The target was the DUF386 domain-containing protein from Vibrio, and the binder was a 77-residue minibinder.

Target sequence: MILGNLNDINLKNDIPEQIWNALKFVRDNDLNKLDDGRYNIDGDNLFINVMTVDSVSKDSKSCELHRNYADIQILIEGEELMEYATSREEFLPVTEYDATNDFQSINPTGGVSTLILKPNMFAVFYPNEPHKPTCFINEIKTIRKAVLKVHTNFLQKLI

Starting binder sequence: SKDFETLLMQLIFKLIFMISASNLSKEEAEEKYKELVKEMAEKLKKFAEKEGVPEEELEKAIEKLKEQFKKEVEKRN

The two are predicted to dock like this:
Amino acid sequence: MILGNLNDINLKNDIPEQIWNALKFVRDNDLNKLDDGRYNIDGDNLFINVMTVDSVSKDSKSCELHRNYADIQILIEGEELMEYATSREEFLPVTEYDATNDFQSINPTGGVSTLILKPNMFAVFYPNEPHKPTCFINEIKTIRKAVLKVHTNFLQKLI
Amino acid sequence: SKDFETLLMQLIFKLIFMISASNLSKEEAEEKYKELVKEMAEKLKKFAEKEGVPEEELEKAIEKLKEQFKKEVEKRN
């Protein structure tokens, strides 16, 4: 998991080149000018979802898990609370794994951490990292965010 | 047009992402991806013909694509 800010230009030395180039491109091309929707960069291997949604109570949903995709989640407008669990294998399944949508709902049994995002902040969740995005801090807010989905076939090795 | 600008953005992003994911030298990256850049330029041309995008806008978009390719190749070792 990586947490950062698009305005911190020094991040390029601390994160994988591919992730930095994606974030730099997003920053340099002003996502505020895009309509909501899905933008296929390389079919299902690489795409971006731009969305406007109401945040929900963190207690109203479960954590999500992806096996074949990394998420680069970027807050454009509003404020967002996310939960993150570092214990990737300590959880109770809520659903079976959905191979078609690369999705499983789970309840972490280890500790969770809380992330607070403001505009231009981003979080990177690698495959198998449990996370609960799109939660409100104090009250429901309309937020605008982009989620870049990167299939494992295109991820650089972290080693 | 907005749709044309979106297509250009998508193509440039794909180009940056694929080259940055490679472990290729400058010469290898240029050789491997030059055909992709030609295909991208053809997509821009076909879109412009279909949607009536001004020729000047098309020429600028193709130039931007080629300049981005050179920049990304130059970043390789």
């Amino acid at each position: 998991m990586i947490l950062g800010n698009l305005n911190d230009i020094n991040l390029k030395n601390d994160i994988p080149e591919q992730i930095w180039n994606a974030l730099k491109f997003v920053r340099d091309n002003d996502l505020n000018k895009l309509d909501d929707g899905r933008y296929n960069i390389d079919g299902d291997n690489l795409f971006i979802n731009v969305m406007t949604v109401d945040s929900v109570s963190k207690d109203s949903k479960s954590c999500e898990l992806h096996r074949n995709y990394a998420d680069i989640q970027i807050l454009i407008e509003g404020e967002e609370l996310m939960e993150y669990a570092t214990s990737r294998e300590e959880f109770l399944p809520v659903t079976e794994y959905d191979a078609t949508n690369d999705f499983q709902s789970i309840n972490p049994t280890g500790g969770v951490s809380t992330l607070i995002l403001k505009p231009n902040m981003f979080a990177v969740f690698y495959p198998n990292e449990p996370h609960k995005p799109t939660c409100f801090i104090n009250e429901i807010k309309t937020i605008r965010k982009a989620v870049l989905k990167v299939h494992t076939n295109f991820l650089q090795k972290l080693i | 047009s907005k749709d044309f600008e979106t297509l250009l953005m998508q193509l440039i992003f794909k180009l940056i992402f694929m080259i940055s994911a490679s472990n290729l030298s400058k010469e290898e990256a240029e050789e491997k991806y030059k055909e992709l850049v030609k295909e991208m330029a053809e997509k821009l041309k076909k879109f412009a013909e279909k949607e009536g995008v001004p020729e000047e806008e098309l020429e600028k978009a193709i130039e931007k694509l080629k300049e981005q390719f050179k920049k990304e190749v130059e970043k390789r070792n």

Everything reported here, structures and outcomes alike, was computed by a structure prediction model, and none of it has been tested at the bench.

The first variant carried F17M, in the first helix of the binder. In the starting design, F17 lay against the target's Q18, A22, L46, V150 and F154, a largely nonpolar patch formed by helix and strand residues. The mutation was predicted to improve binding by a large margin, and M17 entered the working design. The new side chain kept most of these contacts, giving up V150 and adding the target's N21. Elsewhere, the side chain of binder Q10 gained a hydrogen bond to the backbone of the target's N40, and binder A21 came to rest on F154. A plausible reason is that methionine, slimmer and more flexible than phenylalanine, fitted the patch more easily.

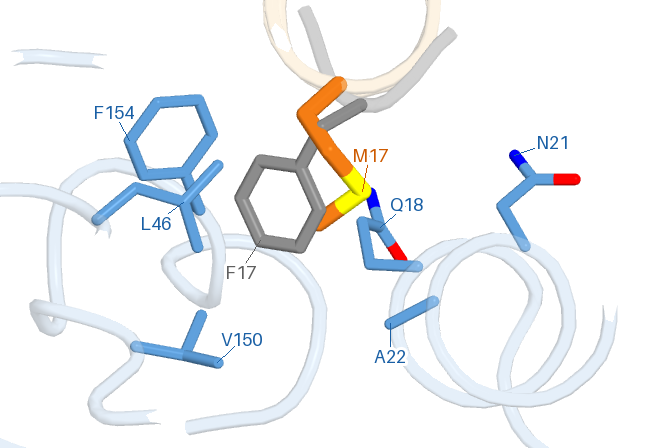
The F17M mutation, with the old binder side chain in gray, the new one in orange and the target's Q18, N21, A22, L46, V150 and F154 in blue. The close-ups each come from a single predicted structure, whose polar contacts are dashed; the text counts only contacts that most of the models share.

The next variant tested M17A at the same position. M17 now touched the target's Q18, N21, A22, L46 and F154, and alanine would retain only a single methyl group there. Binding was predicted to be greatly impaired, so M17 stayed. The model no longer placed the binder reliably on the target, which left no contacts to compare. The loss is consistent with too little nonpolar side chain to cover the patch.

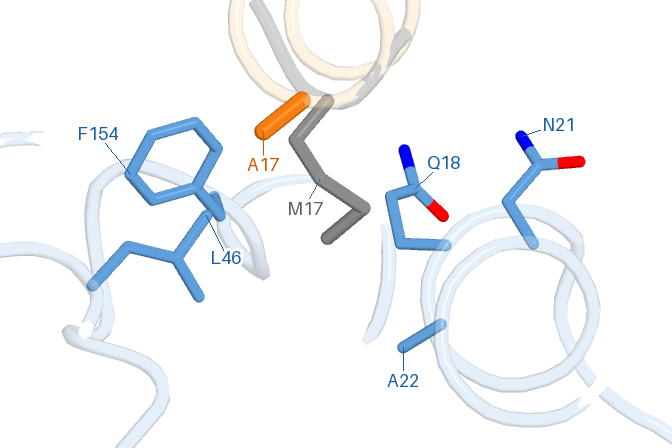
The M17A mutation, laid onto the earlier design's pose, with the target's Q18, N21, A22, L46 and F154.

F13A made a similar truncation one helical turn earlier. F13 sat among the target's A22, F25, I41, I48 and L148, bridging a helix and the neighboring strands. This variant, too, was predicted to impair binding severely, and the working design was unchanged. Again no dependable placement emerged. Removing the aromatic ring probably took away much of the nonpolar contact at this point.

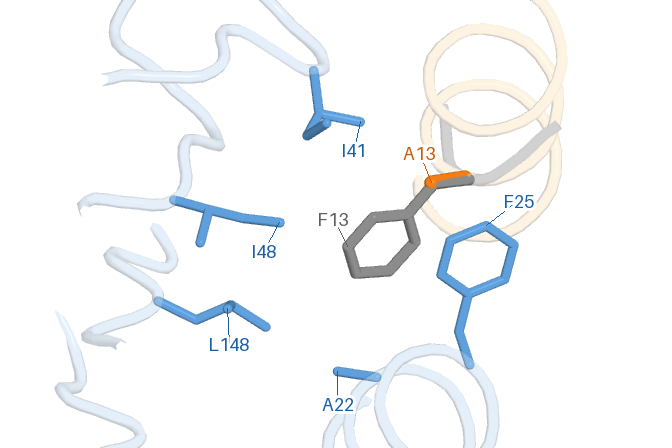
The F13A mutation, laid onto the earlier design's pose, with the target's A22, F25, I41, I48 and L148.

R76K addressed the loop at the binder's C-terminal end, where R76 formed a salt bridge with the target's E17. The mutation kept the positive charge on a different side chain. Predicted binding was essentially unchanged, and R76 was retained. K76 made no lasting contact with the target, so the salt bridge seems to have contributed little to the predicted outcome.

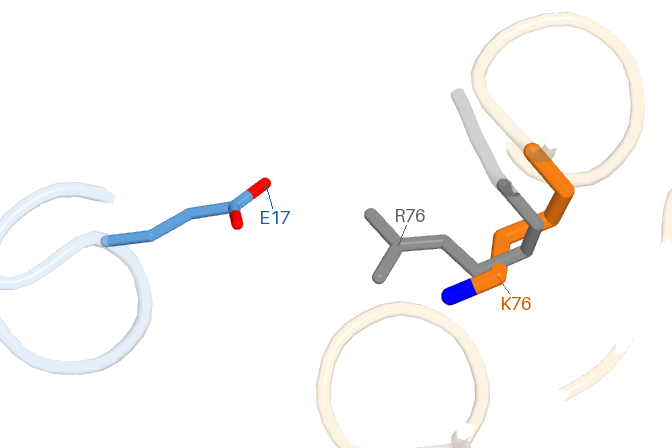
The R76K mutation, with the target's E17.

K14R was another exchange of one positive charge for another, this time in the first helix. K14 lay along the target's strand residues I41 and D42 and formed a salt bridge with D42. The variant was predicted to bind about as well as the working design, which kept K14. R14 reproduced all of these contacts, as might be expected from a side chain that is also long and positively charged.

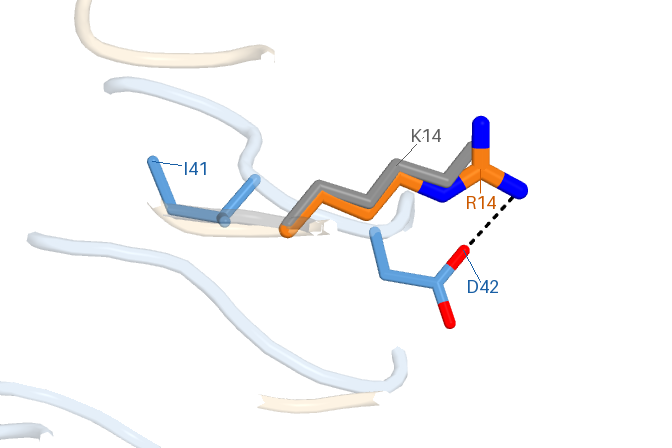
The K14R mutation, with the target's I41 and D42.

M9Y replaced a flexible side chain with an aromatic one bearing a hydroxyl group. M9, in the first helix, touched the target's F25 and L34. The mutation was predicted to impair binding, and M9 was kept. Y9 still met F25 but exchanged L34 for N29, a polar loop residue. The lost contact with leucine may explain part of the decline, since methionine is the better match for a nonpolar neighbor.

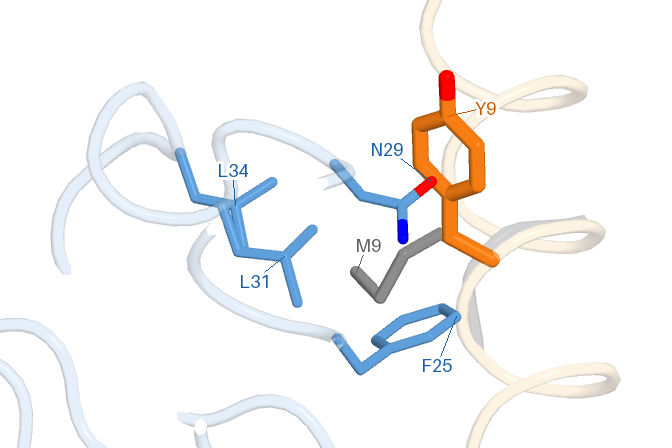
The M9Y mutation, with the target's F25, N29, L31 and L34.

The following variant returned to position 13 with F13Y, which preserved the ring and added a hydroxyl group. F13 still contacted the target's A22, F25, I41, I48 and L148. Predicted binding hardly moved, and the working design kept F13. Y13 held on to all of these neighbors except L148 and gained L46. Around it, binder T6 reached L34 and Q10 reached Y39, while I16 lost F25. The aromatic ring appears to be what mattered here, with the extra hydroxyl tolerated.

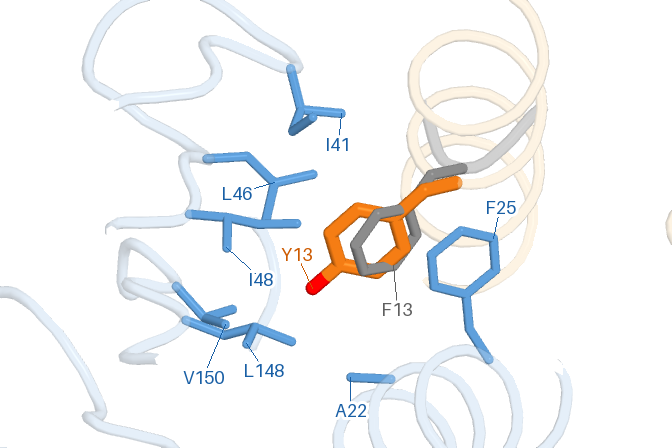
The F13Y mutation, with the target's A22, F25, I41, L46, I48, L148 and V150.

Q10H changed a first-helix residue whose side chain hydrogen-bonded to the backbone of the target's N40 and lay against I41. Histidine is also polar, but it carries a ring. The variant was predicted to impair binding greatly, and Q10 remained. H10 touched Y39 and I41 but lacked the hydrogen bond to N40. The binder also lost the salt bridge from K2 to D35, the contact of T6 with Y39 and that of M9 with L34. With so many changes at once, the contacts do not show which loss mattered most.

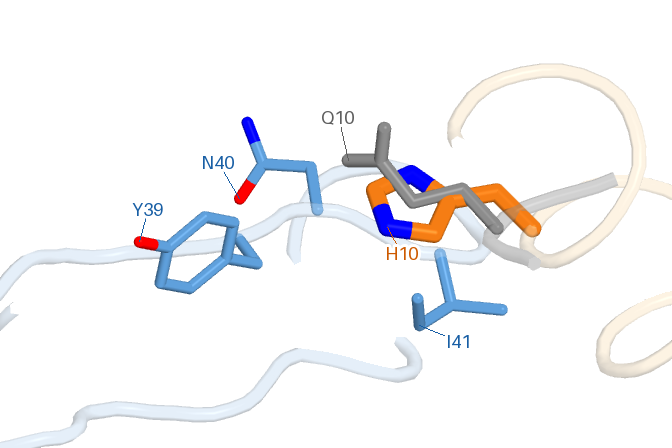
The Q10H mutation, with the target's Y39, N40 and I41.

K14S went back to the position facing D42, where K14 still contacted I41 and D42 and made its salt bridge. Serine is short and uncharged. Binding was predicted to be far weaker, and K14 was kept. S14 touched only D42. Binder F13 gained the target's L31 and L46, but the K2 salt bridge to D35, the T6 contact with Y39 and the M9 contact with L34 all disappeared. Since arginine had been accepted here, the likely problem was the loss of a long, positively charged side chain opposite an acidic residue.

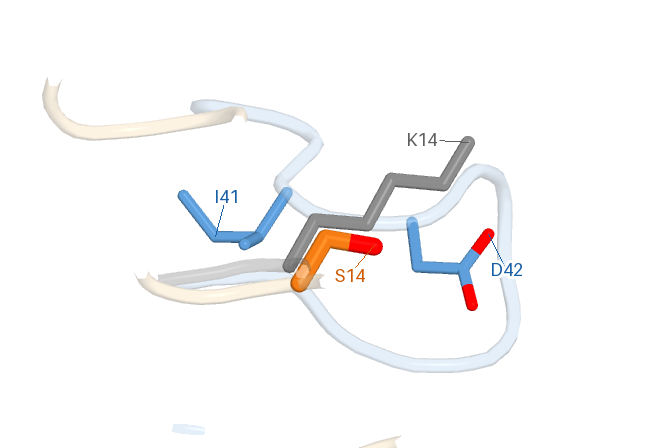
The K14S mutation, with the target's I41 and D42.

F13N placed a small polar side chain where F13 met the target's A22, F25, I41, I48 and L148. The variant was predicted to be much worse at binding, and F13 stayed. The model found no trustworthy placement for the binder. Asparagine offers neither the size nor the nonpolar surface of phenylalanine, which fits with the failure of alanine and the tolerance of tyrosine at this position.

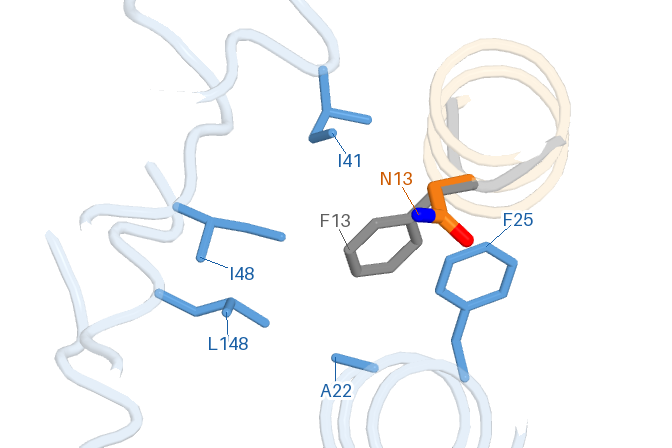
The F13N mutation, laid onto the earlier design's pose, with the target's A22, F25, I41, I48 and L148.

K75Q removed a positive charge from the third helix of the binder. K75 had no lasting contact with the target. The mutation left predicted binding about where it was, and K75 was retained. Q75 made no lasting contact either, so a neutral result is unsurprising.

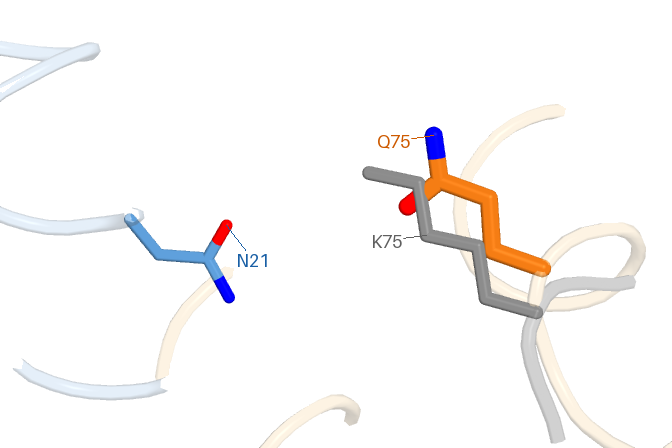
The K75Q mutation, with the target's N21.

Q10F exchanged a polar side chain for a large aromatic one. Q10 was still hydrogen-bonded to the backbone of the target's N40 and in contact with I41. This variant was predicted to improve binding, and F10 joined M17 in the working design. F10 gave up the hydrogen bond but touched L34, Y39 and I41. The backbones of binder S20 and S22 gained hydrogen bonds to K157, while T6 lost Y39, M9 lost L34 and F13 lost I48. Broader nonpolar contact at position 10 may have outweighed these losses.

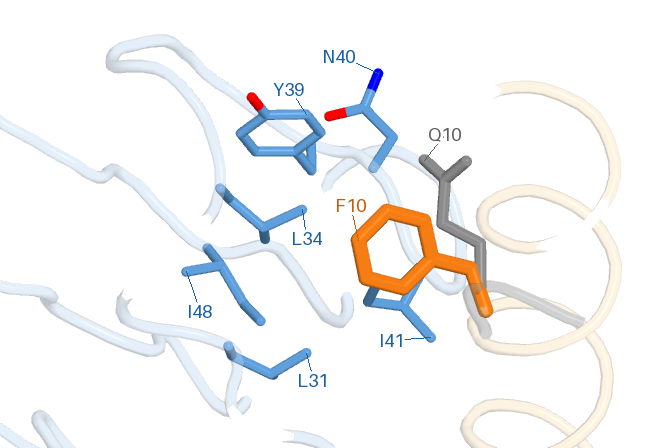
The Q10F mutation, with the target's L31, L34, Y39, N40, I41 and I48.

A21S made a small, polar substitution near the end of the first helix, where A21 rested on the target's F154. Predicted binding was nearly the same, and A21 was kept. S21 maintained the contact with F154, which suggests that a side chain only slightly larger could be accommodated.

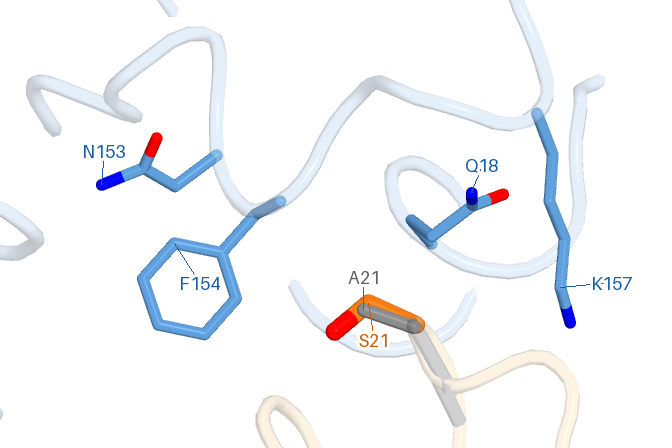
The A21S mutation, with the target's Q18, N153, F154 and K157.

A21F tested a much larger side chain at that position, again starting from an alanine in contact with F154. The variant was predicted to impair binding, so A21 remained. F21 reached Q18, F154, L155 and L158, more of the target than alanine had touched. However, the backbone hydrogen bonds from binder S20 and S22 to K157 were lost, as was the close approach of the like-charged R76 and K157. The bulk of the ring may have disturbed the way this end of the helix sat on the target.

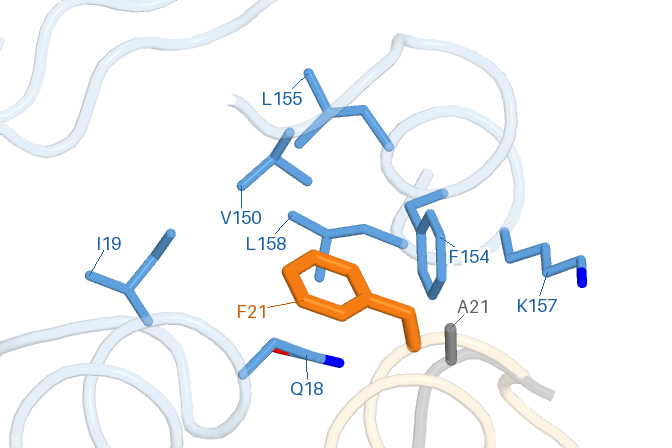
The A21F mutation, with the target's Q18, I19, V150, F154, L155, K157 and L158.

The next variant combined two mutations, T6I/F10I, on neighboring turns of the first helix. T6 made only marginal contact with the target's L34, while F10 covered L34, Y39 and I41. Together they were predicted to improve binding, and both entered the working design alongside M17. I6 now touched L34 and Y39, I10 kept I41, and M9 regained L34. The nonpolar contacts seem to have been shared out between the two positions, but the mutations were not separated, so neither can be credited alone.

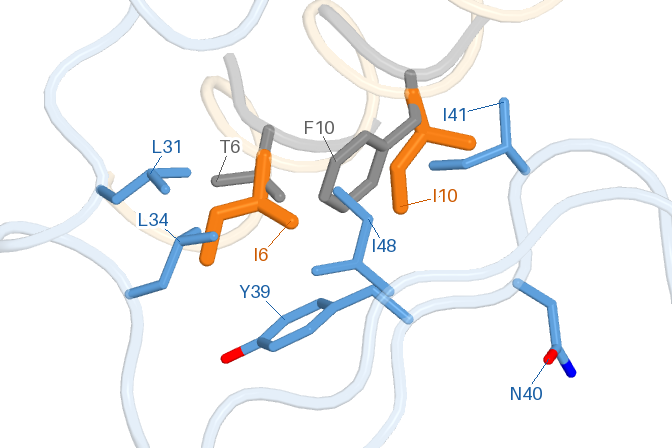
The T6I/F10I mutations, with the target's L31, L34, Y39, N40, I41 and I48.

M17Q revisited the center of the helix, where M17 contacted the target's Q18, A22, L46 and F154. Glutamine is similar in length to methionine but polar. Binding was predicted to be impaired, and M17 was retained. Q17 kept L46 and F154 but lost Q18 and A22. A polar end group was probably a poorer match for this mostly nonpolar patch.

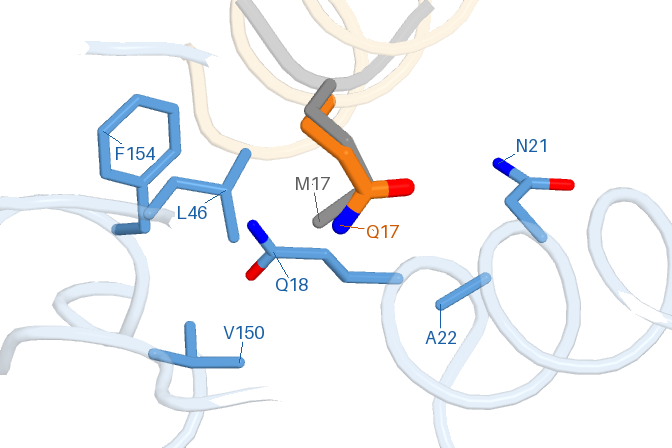
The M17Q mutation, with the target's Q18, N21, A22, L46, V150 and F154.

M17V tried a nonpolar but shorter, branched side chain against the same four target residues. The variant was predicted to be far worse, and M17 stayed once more. V17, like Q17, touched only L46 and F154. The S20 backbone hydrogen bond to K157 also vanished, along with the close approach of R76 to K157. Nonpolar character alone was evidently not enough in the prediction, and valine's shorter reach is a likely reason.

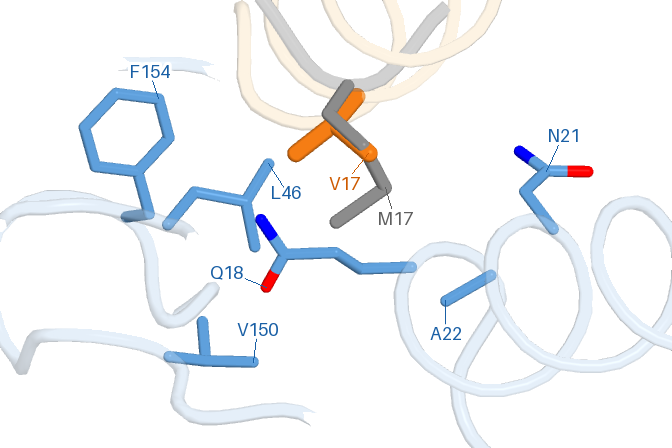
The M17V mutation, with the target's Q18, N21, A22, L46, V150 and F154.

M18T shortened the neighboring side chain, which lay against the target's F154. Predicted binding was about the same, and M18 was kept. T18 made only slight contact with F154, so this contact appears to have added little, perhaps because M17 and A21 also touched that residue.

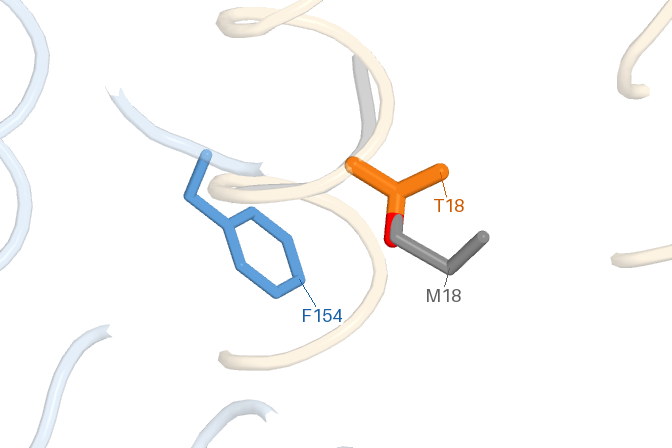
The M18T mutation, with the target's F154.

The best design overall was therefore the one carrying T6I/Q10I/F17M relative to the start, and it was predicted to bind far better than the starting design.

Final binder sequence: SKDFEILLMILIFKLIMMISASNLSKEEAEEKYKELVKEMAEKLKKFAEKEGVPEEELEKAIEKLKEQFKKEVEKRN

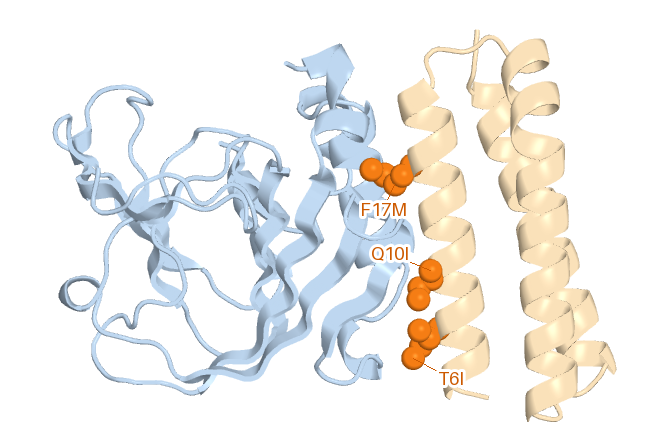
The whole final complex, with the target in pale blue, the binder in pale orange and the side chains that differ from the start as orange spheres.

Taken together, the predictions favored a binder whose first helix presents a nonpolar face to this target, with a positive charge at its edge. Position 13 needed a large aromatic side chain against A22, F25, I41 and I48; phenylalanine and tyrosine served equally, whereas alanine and asparagine failed. Position 17 favored methionine, long, flexible and nonpolar, over phenylalanine, glutamine, valine and alanine. Position 14 called for a long, positively charged residue opposite D42, either lysine or arginine, and not serine. At position 9, methionine was preferred to tyrosine near F25 and L34. Position 10 favored phenylalanine over glutamine, and histidine was to be avoided; isoleucine there did well together with isoleucine at position 6, though their separate effects remain unknown. Position 21 should stay small, as alanine or serine, beside F154. Positions 18, 75 and 76 tolerated the single changes tried, so they appear to be less critical places to seek gains. Contacts made by K2, I12 and I16 were never tested by mutation, and their importance remains open.